The target is the oxysterol-binding protein of Hemiptera, or possibly one domain of it.

Target sequence: MAPEIYSILIFLKSYIGDSEQVSITSVIVTDGPVPWCTADQLTFISEQVSHHPPISAFYAEHVAKRASLCAHVWTKSKFLGLSIGVHNVGWGTVKLHDFGEDYVCTFPNGYGRSILTVPWIELGGSTTIKCSQSGYHANVEFHTKPFYGGKKHRITTEVFARNEKKPFLVVQGEWNGAMEAKWADGIQ

Starting minibinder: VQVFVLSDEKEAKEALKSMLDQALQALPDFFKNDDDDDDRDEPLPKFSPKLTEAVAMMMAIKLYSVV

Predicted starting complex, target first:
């Protein structure tokens, strides 16, 4: 049974509601290119559910780890000269089913740089992750490449416990690469 | 509707890289694309959604890595 895929299509329809041109002809397909997923696989599904405004919906699931992501994003873009900026408006909810916890996450901005020469992509801006059940929250900063040198794709995350002003965990690194965690009090 | 099934972290990172490459490949199509025969402030119908999908894939990969 693949009830999670079916549930996400119903959820997306409910969330988007009767907004203009949401196509409901998208169906849950169990016999497509990858008709079945095992419990040990991560399934990721995406669909653009509106064209005006451009809204996409996403669902990811790992059954064995009992974790899922359900998200929607308004994709807003504009020219920035030699770059194209993409402002992602929306949020995703990461559910840790064994803990009964919902982590609400926002999305970073995206950029297409050097679009007329050798184009490349980076992410930027601040995002947050919040869970009301546990009180844990995080501030995430996607660092754009500095004008003078510097590394691409840097990311810094500070994680806080309920009502704390100092993070108990700091994670740094590259969002598409290696990341290092440092714990407060007993930092490794 | 696009569906990805990923068995481990290596496959997940390769899929993310592939999505980013597809988004990059959509940039030239924007300039040659479709009905861009005026100076309207047109949306980026191929690049922007593909970049957004890559961001969502990154979040899904991080979910897999955390649990």

All structures and binding effects described here are inferred by computation rather than observed.

What do V3->I in the binder's strand and V67->N at its C-terminus do?

Prediction: The mutant underperforms the starting design in silico. V3 rests against target I45 and V67 against target K65, but the mutant cannot be placed reliably. Either added bulk or added polarity could be responsible.

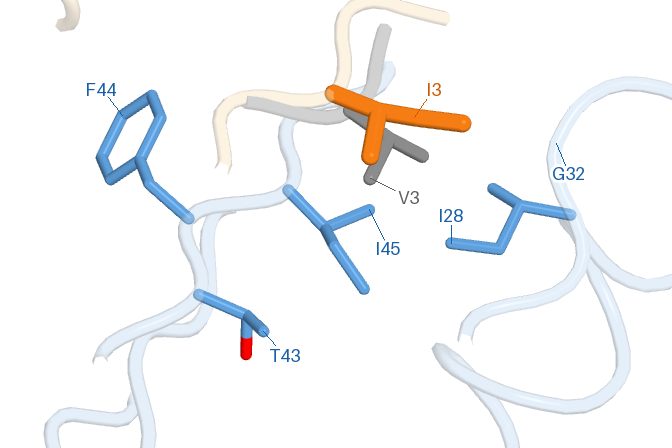
V3->I near target F44 and I45, with the old side chain gray, the new one orange and target residues blue. Only one of the repeated predictions is pictured each time, with dashes for its possible hydrogen bonds; the text goes by what most predictions agree on, which may be fewer bonds.

How does the binder fare with V1 left alone but L6->M in the strand, A23->L in helix 1 and F47->Q in helix 2?

Prediction: Predicted affinity decreases, and no dependable binding mode emerges. Originally L6 meets target L42, A23 grazes target I121, and F47 sits among target I84, V86, G112 and I121. Glutamine probably suits that greasy patch poorly, though its effect is not isolated.

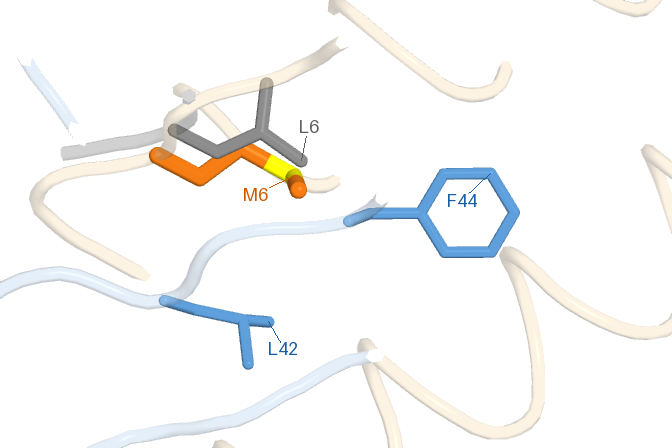
L6->M beside target L42 and F44.

What follows from M59->K and K62->R, both in helix 2?

Prediction: The pair is predicted to be deleterious. M59 lies against target C105 and F107, while K62 hydrogen-bonds to the backbone of target W175. The mutant's placement is uncertain, but burying a charge at position 59 would plausibly be costly.

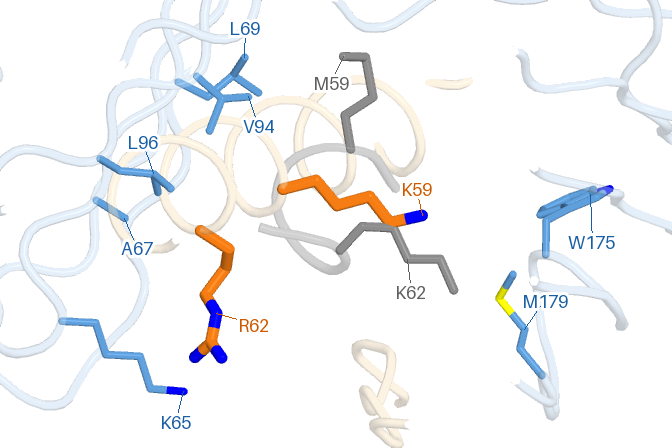
M59->K and K62->R overlaid on the earlier pose, near target L69, V94 and W175.

What about V1->T at the N-terminus with L63->K in helix 2?

Prediction: Predicted affinity falls, so the starting design remains the current lead. V1 touches target E47, and L63 nestles against target A67, S68 and V94. The new contacts are unresolved, though lysine may fit the leucine's largely nonpolar site badly.

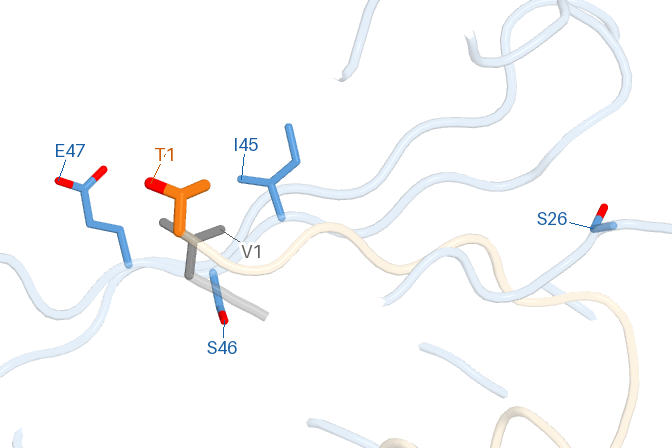
V1->T near target I45, S46 and E47.

How do the strand mutations Q2->N and F4->Y fare?

Prediction: The mutant outperforms in silico and becomes the current lead. Both positions keep their backbone hydrogen bonds, to target S46 and F44 respectively, and tyrosine preserves the aromatic contact with F44. Binder V66 gains a backbone hydrogen bond to target K65. The unchanged local contacts do not explain the improvement.

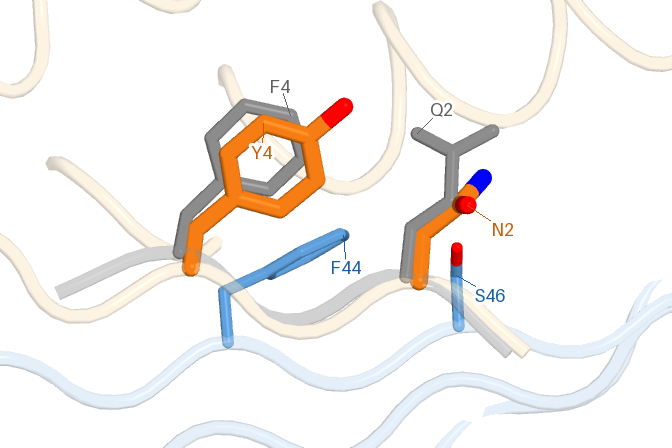
F4->Y and Q2->N beside target F44 and S46.

What happens with the loop mutations E42->D and L44->D plus M57->Y in helix 2?

Prediction: Predicted affinity falls sharply, leaving no trustworthy model of the complex. In the current lead, these residues touch target P54, I84 and F44 respectively. Aspartate may be a poor neighbor for isoleucine, or tyrosine may crowd target F44.

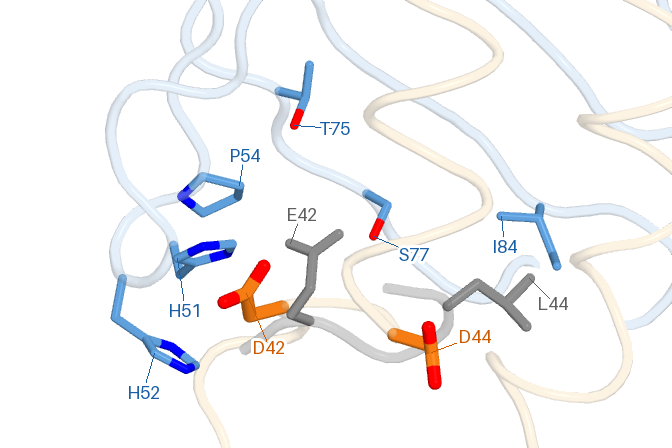
E42->D and L44->D near target P54 and I84.

What is the effect of P49->E, M59->L and Y64->Q along helix 2?

Prediction: Predicted affinity rises, and all three are carried forward. L59 retains methionine's contacts with target L69, C105 and F107 and adds V94, perhaps filling this hydrophobic pocket better. E49 has less contact with target Q48 than proline does, and Q64 keeps target L42 and K65 but loses H62. No single mutation can be credited.

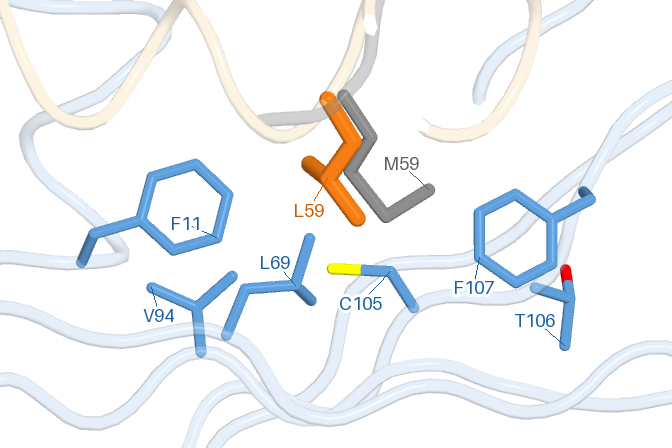
M59->L among target L69, V94, C105 and F107.

How does the binder respond to L20->V in helix 1 and L59->I in helix 2?

Prediction: The pair is predicted to be strongly deleterious. The shorter V20 keeps target I121 but loses W175, while I59 keeps target L69 and F107 but loses V94 and C105. Binder T52 also loses its hydrogen bond to target T75. Both replacements are hydrophobic, which suggests that reach and branching matter too.

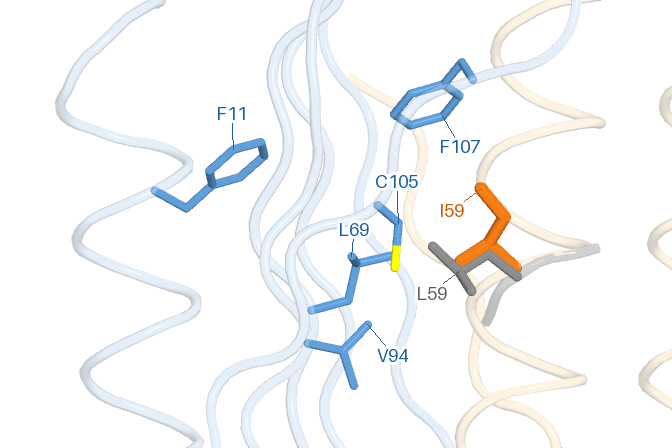
L59->I among target L69, V94, C105 and F107.

What do E49->Q and L63->V do in helix 2?

Prediction: Predicted affinity decreases greatly. Q49 gains a hydrogen bond to target Q48, but V63 trades leucine's contacts with target L42, A60, E61, A67 and S68 for V94. The binder shifts, and its T52 no longer bonds to target T75. The lost contacts probably outweigh the new bond.

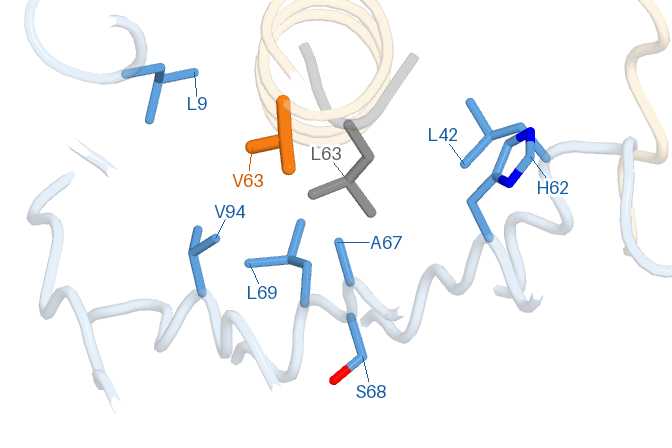
L63->V near target L42, A67, S68 and V94.

What comes of combining L6->Y in the strand, F47->A in helix 2 and V66->A in the tail?

Prediction: The mutant underperforms badly in silico and has no reliable placement. Position 6 normally meets target L42. Alanine removes both the ring that covers target I84, V86 and I121 and the valine branches that touch target K65 and L96, so lost hydrophobic packing is a likely cause.

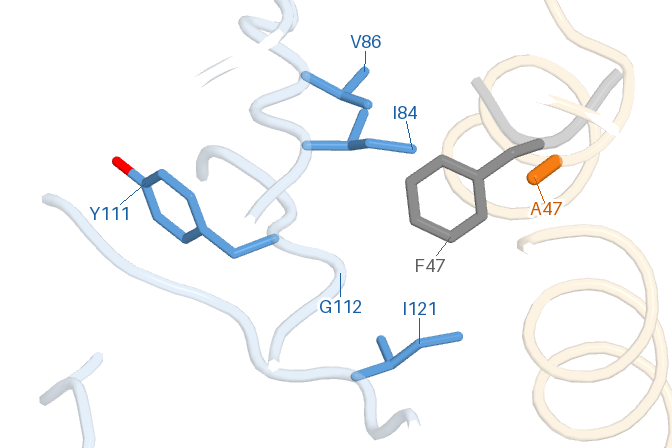
F47->A facing target I84, V86, G112 and I121.

How do L27->Q in helix 1 and P43->L in the long loop fare?

Prediction: Predicted affinity falls steeply. Q27 touches target G112 and P119 but gives up leucine's contacts with I84 and I115, nonpolar partners that probably suit an amide poorly. P43 only brushes target H51, and L43 finds no lasting partner. The bond from binder T52 to target T75 is also lost.

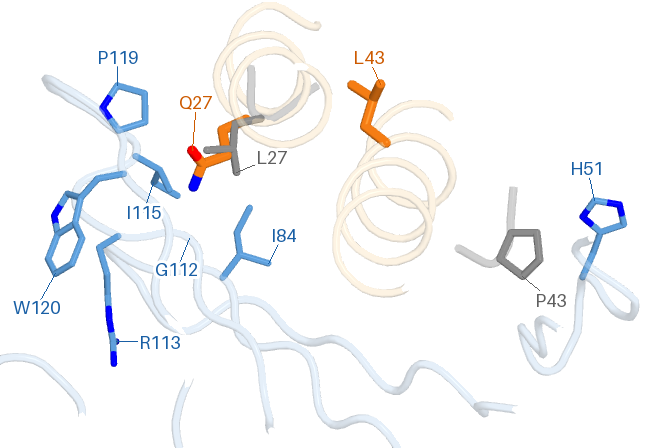
L27->Q and P43->L with target H51, I84, I115 and P119.

What about L6->F in the strand with K17->Q in helix 1?

Prediction: The pair is predicted to be beneficial and joins the current lead. Like leucine, F6 meets target L42 through both backbone hydrogen bonding and packing, while position 17 has no persistent contact either way. The larger ring may cover L42 better, but the contacts alone do not show why.

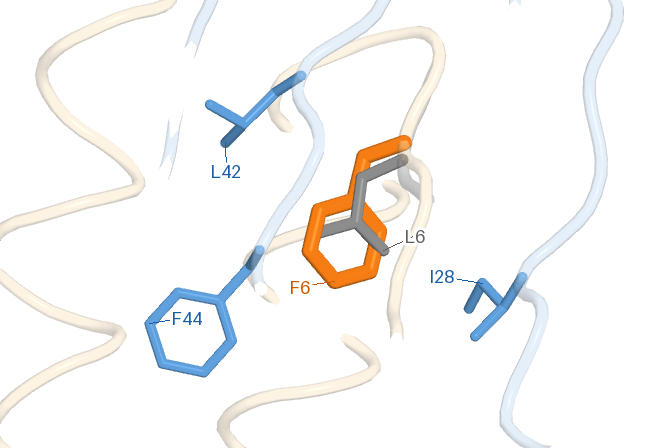
L6->F near target I28, L42 and F44.

What follows from V1->Q at the N-terminus, D34->Y in the long loop and M57->L in helix 2?

Prediction: Predicted affinity increases, and all three are kept. The longer Q1 reaches target I45 as well as E47, and L57 maintains the hydrophobic contact with target F44. Position 34 has no stable partner before or after. The added reach may help, though it is not tested alone.

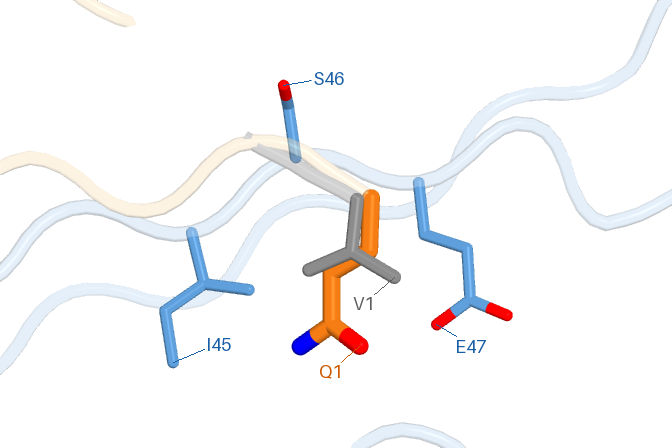
V1->Q beside target I45, S46 and E47.

What is the effect of L44->M in the long loop, T52->A in helix 2 and V67->N in the tail?

Prediction: The set is predicted to be highly deleterious. T52 hydrogen-bonds to target T75 and N88 while touching F58 and V73. Alanine, smaller and without a hydroxyl, hardly reaches them, and the binder shifts. Positions 44 and 67 make little contact in either design, so T52->A is the likeliest cause.

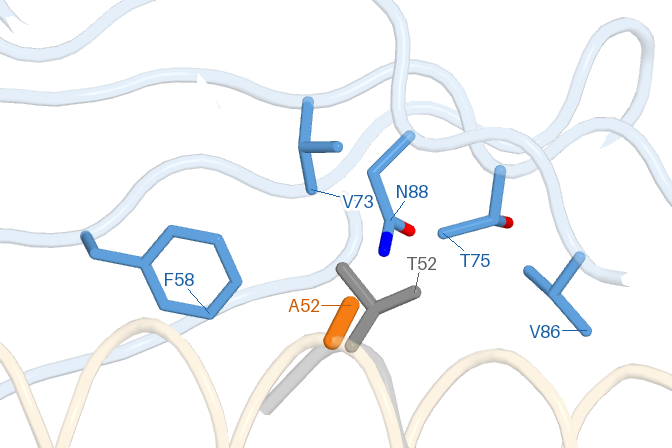
T52->A among target F58, V73, T75 and N88.

How does V5->T in the strand combine with E53->L and A60->S in helix 2?

Prediction: Predicted affinity decreases markedly. L53 still touches target F44 and F58 but cannot form glutamate's hydrogen bond to S46. T5 keeps target C37 and exchanges Q41 for T43, while S60 puts a polar side chain against target F44. Mismatched polarity at any of these sites could contribute.

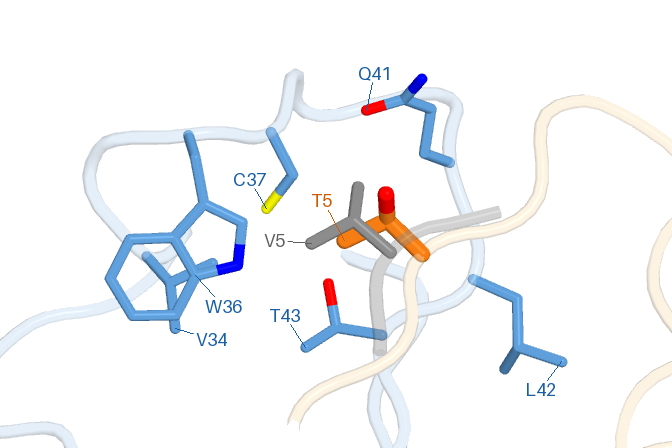
V5->T near target C37, Q41 and T43.

What happens with E49->K, V55->D and M58->K in helix 2?

Prediction: The mutant underperforms severely in silico, with no clear bound arrangement. In the current lead, E49 hydrogen-bonds to target Q48, V55 meets target F107 and P108, and M58 meets target L123 and W175. Charges on those two hydrophobic patches would probably shed water without compensation.

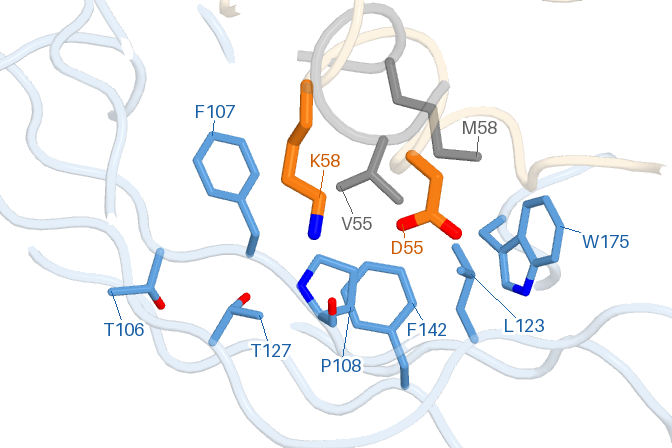
V55->D and M58->K overlaid on the earlier pose, near target F107, P108, L123 and W175.

What do V5->A and F6->Y in the strand do alongside A23->E in helix 1?

Prediction: Predicted affinity falls substantially. A5 keeps target C37 but loses Q41, Y6 preserves the contacts with target L42, and E23 loses alanine's faint touch on target I121. Binder F47 and V66 separate from target V86 and L96 respectively, although other contacts form. These changes do not clearly explain so large a drop.

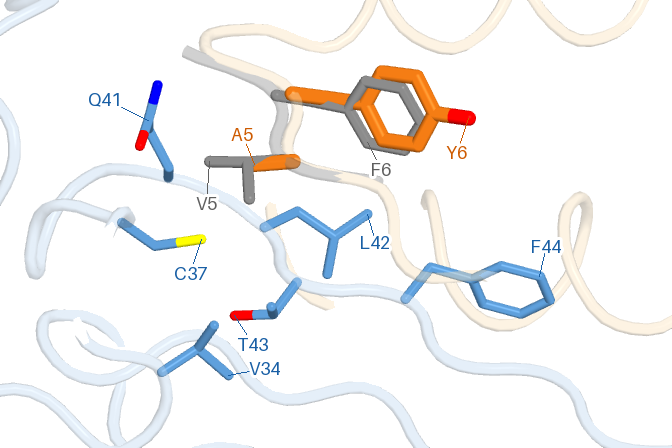
V5->A and F6->Y near target C37, Q41 and L42.

The best design overall carries V1->Q, Q2->N, F4->Y, L6->F, K17->Q, D34->Y, P49->E, M57->L, M59->L and Y64->Q. It far outperforms the starting design in silico, with a confidently predicted interface.

Final sequence: QNVYVFSDEKEAKEALQSMLDQALQALPDFFKNYDDDDDRDEPLPKFSEKLTEAVALMLAIKLQSVV

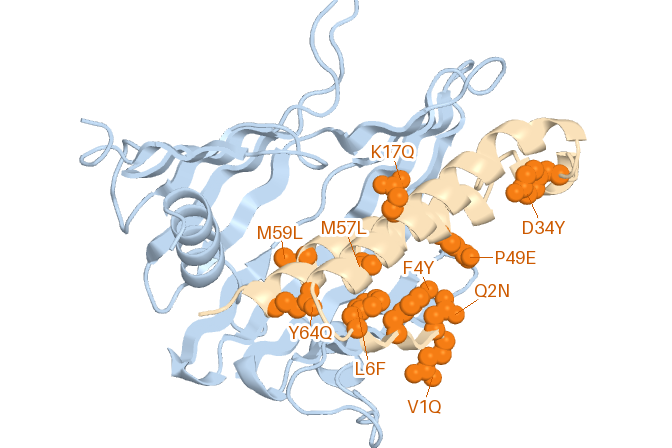
The final complex, with the target pale blue, the binder pale orange and side chains that differ from the start as orange spheres.

The predictions favor a binder whose strand pairs through positions 2, 4 and 6 with the backbone of target S46, F44 and L42, carrying an aromatic ring at 4, valine at 5 and phenylalanine at 6. Helix 1 does best with leucines at 20 and 27, on the face that covers target I115, P119 and I121.

In helix 2, they favor hydrophobic F47, V55 and M58, leucines at 57, 59 and 63, and polar groups where the target offers partners: T52 for target T75 and N88, and E53 for target S46. They disfavor charged or polar residues on the hydrophobic patches, alanine in place of larger contact residues, and valine or isoleucine in place of leucine. Because every mutant combines mutations, each of these preferences remains an inference.